# Mutating a nanobody against Bacillus ComN

The target was the competence protein ComN from Bacillus, and the sequence used may represent a single domain of it. The binding site was mostly helical, with a neighboring loop that carried acidic side chains. The binder was a nanobody (VHH) of 119 residues.

Target sequence: MDKHPADLYKDHLKPFLLSKTEEFMVLGYDDIEIKELWSYLLNKKWKNKKDVQIHQLADDILTVKIGEFMNYATVESFKTSNLLDSPEGQDMLDELLK

Starting nanobody: EVQLVESGGGLVQPGGSLRLSCAASGFTFSSYYMSWVRQAPGKGLEWIGRIKSKGSTRYNPSLQSLVTISRDNSKNTLYLQMNSLRAEDTATYYCARSSSSSSYFLAYWGQGTTVTVSS

The predicted pose of the binder on its target:
Amino acid sequence: MDKHPADLYKDHLKPFLLSKTEEFMVLGYDDIEIKELWSYLLNKKWKNKKDVQIHQLADDILTVKIGEFMNYATVESFKTSNLLDSPEGQDMLDELLK
Amino acid sequence: EVQLVESGGGLVQPGGSLRLSCAASGFTFSSYYMSWVRQAPGKGLEWIGRIKSKGSTRYNPSLQSLVTISRDNSKNTLYLQMNSLRAEDTATYYCARSSSSSSYFLAYWGQGTTVTVSS
């Protein structure tokens, strides 16, 4: 099981994660949790990031766009949805994983 | 038991407008947040926006000038109005219901309606 290099800095980055979720809350997106934001960063924004520096990670957190996060959350929702029980839903999943 | 059925898709010319509908049944429609999502051919899912039980909306900033989401709780119907359509808006459009505990977790999805924007 591979850990992402950024996981070593998560505790130091928590103030930035909190600040970002508060920004989203002010914009009217009040259900976004730090764990979901972290998941987006690791699995999407930093998926192929091998060389990490804490200031780059902090900047990446502070510049997360709500639309990109919501697109990611939408894909995660689809993976556990009723639609995946159909052949059409399986085709959608296959396309998303390319 | 939860059913969401989208309609109103079709062929539209660039610059045109289209209103999609989503008929809901099997749950208390007025108690749930609703969302629209789209997928262009060969592309990932794109969240369009959501509408709260009483009509407050939030949109993907990349699309907010294009779209308006509304609902009619007396008819159990969700709407997506799209204006100034472009070829890149060609996609299958899905209606989705939030879970009872989260405004952005989309537990139930319709089967989609296809919009094609072409000359």

All structures and binding outcomes here were predicted from models of the complex, and none was measured. Numbering runs sequentially along each chain and follows no antibody scheme.

At the start, the nanobody's framework residues V37, L45, W47 and W109 covered a ComN surface that included M70, T74, V75 and F78. CDR2 met the target's L27 to Y29, while CDR3 reached from target D31 to S77 and N82. Each design was made from the best one so far, the working design, and compared with it.

## Design 1: Y104->D and Y108->R

Two CDR3 tyrosines became charged residues, Y104->D and Y108->R, and the modelled interface deteriorated. Y104 had hydrogen-bonded to the backbone of target D31 and rested against D31, I32, M70 and A73, while Y108 had touched target N82. The variant could not be placed reliably, leaving its new contacts unknown.

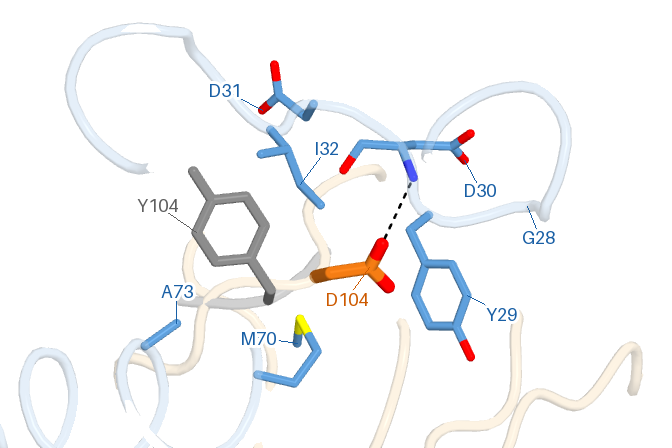
Y104->D beside target G28 to I32, M70 and A73, with the old side chain gray, the new one orange and the target's residues blue. Throughout, dashed lines are the polar contacts of just the one model drawn; the description keeps to bonds found in a majority of the models.

## Design 2: Y108->K

The single mutation Y108->K was disfavored by the calculation. A flexible, charged chain replaced the ring that had lain against target N82. The ring's flat surface may have been useful there, although no dependable pose was available to show what lysine did.

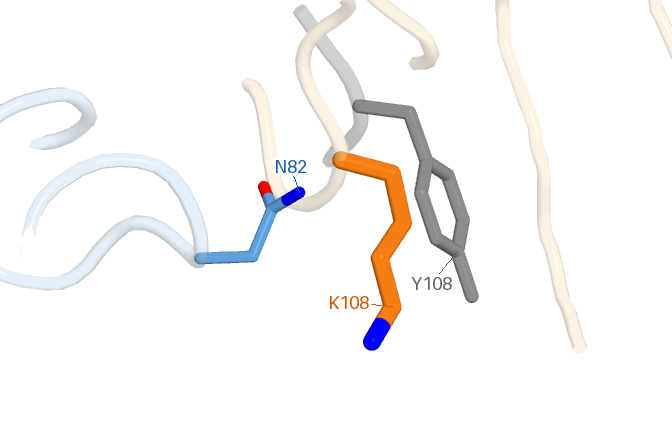
Y108->K next to target N82.

## Design 3: Y108->N

A small, neutral substitute, Y108->N, was expected to reduce affinity. The binder's placement was again uncertain. Since both lysine and asparagine fell short, losing the tyrosine seemed a likelier cause than adding a charge.

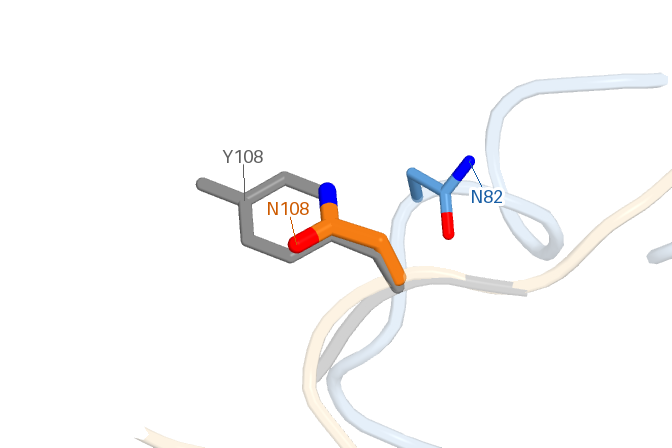
Y108->N near target N82, with the variant laid onto the earlier design's pose.

## Design 4: Y104->D

With Y104->D alone, the modelled interface deteriorated, and the starting sequence remained the working design. No reliable pose emerged. Aspartate was probably too short and polar to cover target I32, M70 and A73 as tyrosine had, and its charge may have been unwelcome beside target D31.

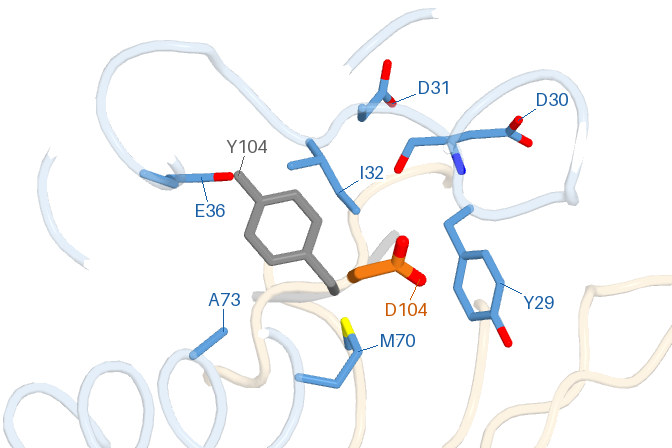
Y104->D among target Y29 to I32, E36, M70 and A73.

## Design 5: F105->R

The calculation favored F105->R in CDR3. Phenylalanine had simply leaned on target S77, whereas arginine formed salt bridges with target E33 and E36. A long, positive side chain apparently made use of acidic neighbors that the ring could not pair with. The mutation was carried forward.

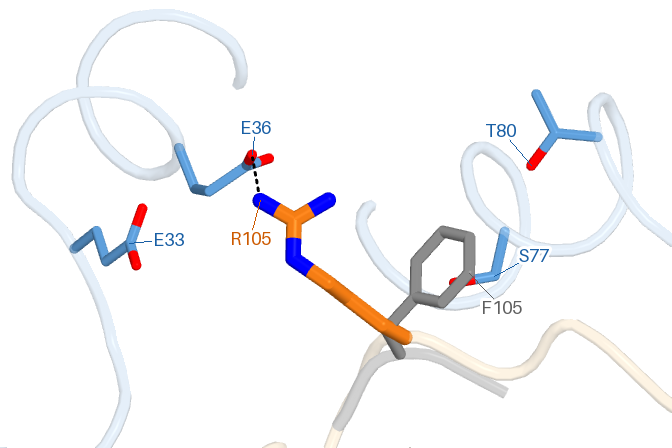
F105->R with target E33, E36, S77 and T80.

## Design 6: S103->M and Y104->I

When S103->M and Y104->I were made together, the modelled interface improved. Serine's hydrogen bonds to target D31 gave way to methionine's packing against Y29, I32 and M70. Isoleucine lost tyrosine's contacts with target D31, I32 and A73, but stayed against E36 and M70 and kept a backbone hydrogen bond to S77. Binder R50 also gained a salt bridge with target D30.

Better nonpolar coverage may have outweighed the lost hydrogen bonds, though neither mutation could be credited separately. Both entered the working design.

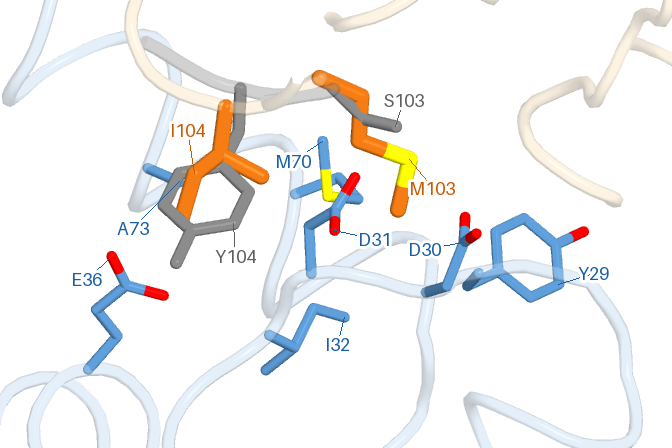
S103->M and Y104->I facing target Y29 to I32, E36, M70 and A73.

## Design 7: S102->Y and I104->Y

Pairing S102->Y with the reversion I104->Y was expected to reduce affinity. Y102 pressed against target D31, which serine had only grazed, and Y104 recovered its former contacts. Binder Q39 reached target M92, but the salt bridge from binder R50 to target D30 disappeared. The added contacts thus brought no predicted benefit, and the responsible mutation remained unclear.

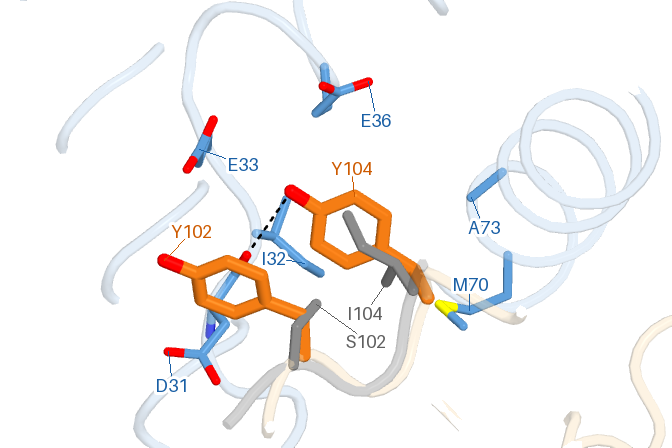
S102->Y and I104->Y near target D31 to E33, E36, M70 and A73.

## Design 8: R58->W

In CDR2, R58->W was strongly disfavored by the calculation. Tryptophan kept arginine's hydrogen bond to the backbone of target L27 and its contacts with G28 and Y29, and added packing against L27. However, target Y29 lost its hydrogen bond with the binder's Y59 backbone and its contact with M103, while binder R50 shifted from target D30 to Y29 and D31. The bulky ring may have disturbed the fit around this loop, but the contacts did not explain so large a decline.

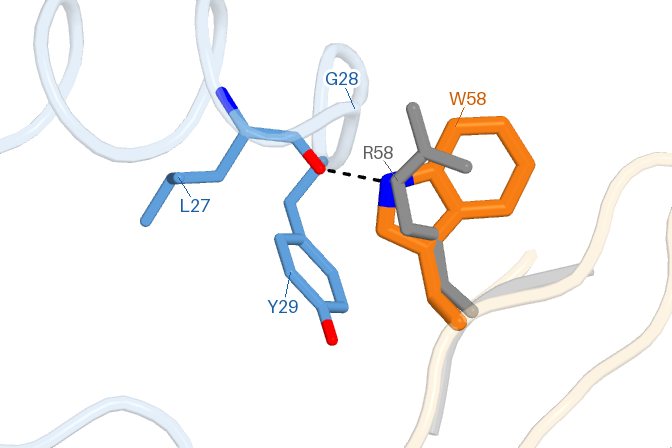
R58->W against target L27, G28 and Y29.

## Design 9: Y33->F

Removing a hydroxyl in CDR1 through Y33->F left predicted affinity essentially unchanged. Tyrosine had made no lasting contact, and phenylalanine only brushed target D31, so the hydroxyl seemed to matter little. The working design kept Y33.

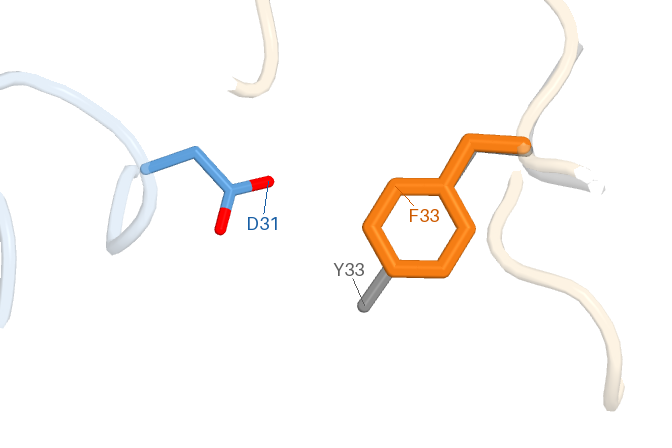
Y33->F near target D31.

## Design 10: A107->Q

The calculation was indifferent to A107->Q in CDR3, and it was not retained. Both residues made the same main-chain hydrogen bond with the backbone of target N82. Such a bond uses no side-chain atoms, which probably explained the tolerance.

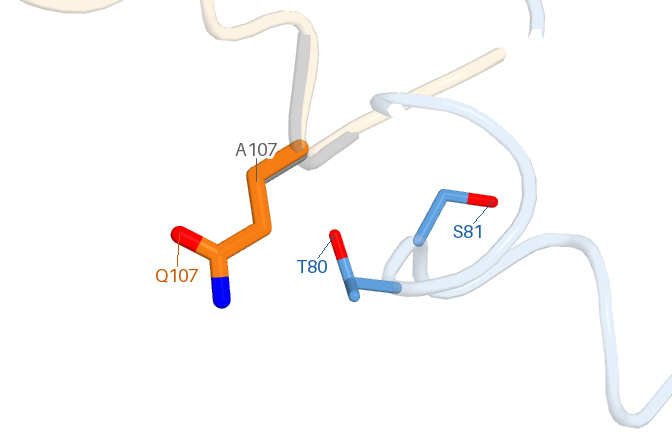
A107->Q beside target T80 and S81.

## Design 11: L106->T

The modelled interface deteriorated with L106->T. Leucine had rested on target S77 and hydrogen-bonded to it through its own backbone, whereas threonine only skimmed S77 and S81. Binder L45 also lost contact with target M92, and binder R50 its salt bridge with D30. The shorter side chain may have seated CDR3 less securely.

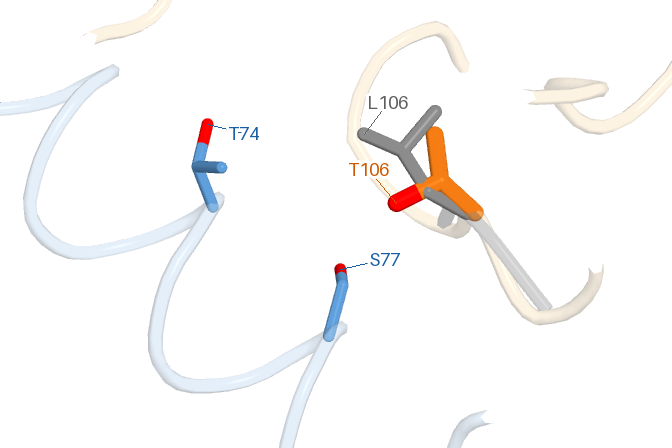
L106->T with target T74 and S77.

## Design 12: R58->N and I104->P

The combination of R58->N and I104->P was disfavored by the calculation. N58 kept only the contact with target Y29, while proline traded target E36 for A73 and stayed against M70. Binder S102 gained contacts with target Y29 and D30, but binder R50 and K52 lost their salt bridges to D30, and M103 left Y29. Proline's restricted backbone could have reshaped CDR3, although this design alone could not separate the two mutations.

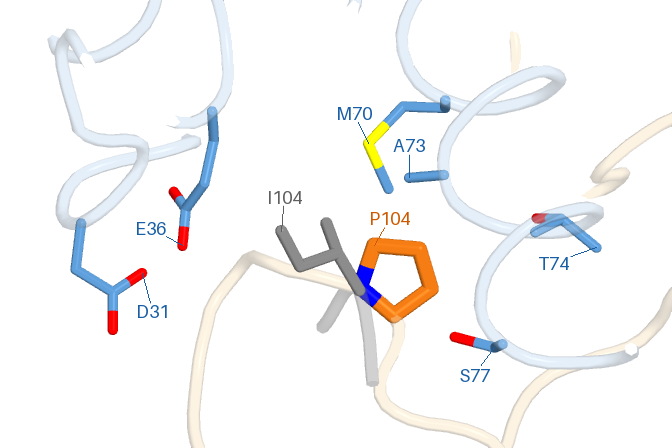
I104->P among target D31, E36, M70, A73, T74 and S77.

## Design 13: S53->Y

Placing a large ring in CDR2 with S53->Y made no appreciable difference to the modelled interface. Neither residue touched ComN consistently, so the extra surface presumably went unused. Serine was kept.

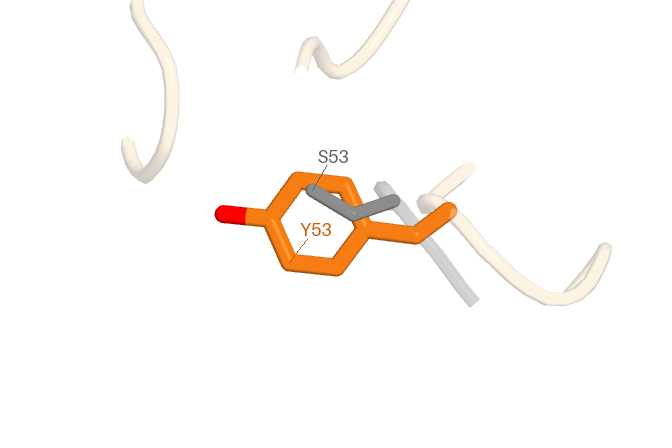
S53->Y, with no target residue close enough to be drawn.

## Design 14: Y59->L and R105->E

Together, Y59->L and R105->E were expected to reduce affinity sharply. L59 preserved the backbone hydrogen bond to target Y29, but E105 put a negative charge beside target E36, where arginine had formed a salt bridge. Binder R50, M103 and Y108 also lost contact with target D30, M70 and N82, respectively. Charge repulsion was the most plausible cause, though a contribution from L59 could not be excluded.

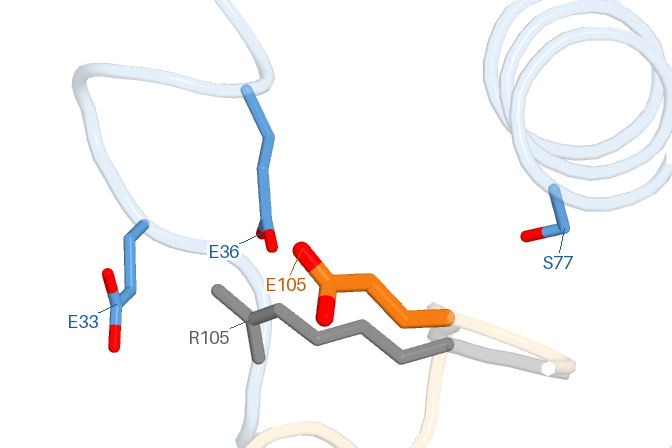
R105->E beside target E33, E36 and S77.

## Design 15: R58->N

On its own, R58->N was expected to enhance affinity, and it joined the working design. Asparagine kept the hydrogen bond to the backbone of target L27 and the contact with Y29, but no longer covered G28. Binder K52 now hydrogen-bonded to the G28 backbone, R50 paired with target D31, and M103 lay against D31. The salt bridges to target D30 were lost, as was binder Y59's hydrogen bond to Y29.

Several of these shifts had also accompanied tryptophan, so the difference may have lain in the room that a smaller residue left for K52. The result also pointed to proline as the liability in design 12.

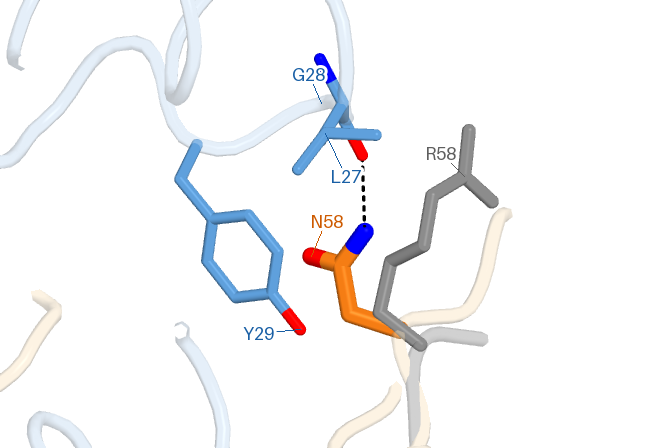
R58->N against target L27, G28 and Y29.

## Design 16: L106->S

The calculation disfavored L106->S, and leucine stayed. Its packing and backbone hydrogen bond with target S77 were replaced by glancing contacts with S77 and T80. Binder W47, K52 and Y108 gained contacts with target N71, D30 and N82, respectively, without making up the difference. As with threonine, a small polar residue seemed unable to hold this part of CDR3 in place.

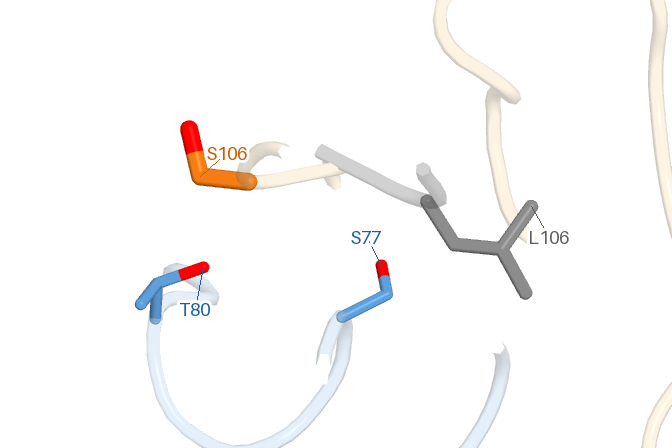
L106->S near target S77 and T80, with the old binder laid onto the new pose.

## The resulting nanobody: R58->N, S103->M, Y104->I and F105->R

Design 15 was the best overall. The calculation strongly favored it over the start, and its interface was predicted with moderate confidence.

Final nanobody: EVQLVESGGGLVQPGGSLRLSCAASGFTFSSYYMSWVRQAPGKGLEWIGRIKSKGSTNYNPSLQSLVTISRDNSKNTLYLQMNSLRAEDTATYYCARSSSSSMIRLAYWGQGTTVTVSS

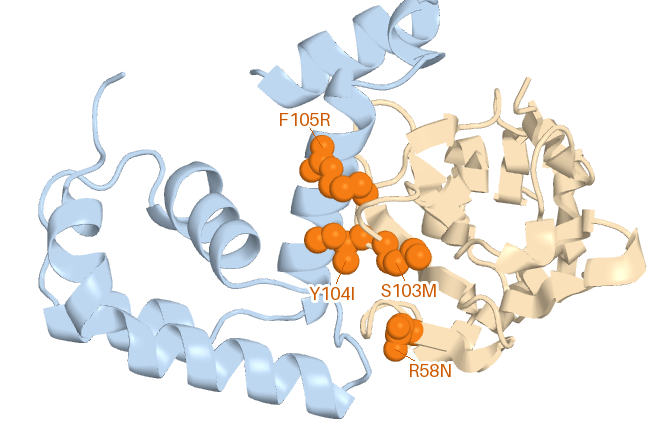
The whole final complex, with ComN pale blue, the nanobody pale orange and the side chains that differ from the start as orange spheres.

## What ComN wants from a binder

In the models, the nanobody's framework carried much of the interface. V37, L45, W47, P61, Y94 and W109 covered a largely nonpolar target surface including I66, M70, T74, F78, L83 and M92, and N60 hydrogen-bonded to target N71. These positions were never varied, so their importance was inferred from contacts alone.

In CDR3, the predictions favored the hydrophobic pair M103 and I104 near target D31 and M70, leucine at 106 against target S77, and tyrosine over lysine or asparagine at 108. They also favored arginine at 105 near target E33 and E36, although its salt bridges were not among the final model's main contacts. In CDR2, they preferred a compact, polar asparagine at 58, with the positive R50 and K52 engaging the target's loop. The mutations tried at binder positions 33, 53 and 107 made little difference.

The predictions argued against acidic residues at binder position 104 and probably 105, proline at 104, tryptophan at 58, and small polar residues at 106.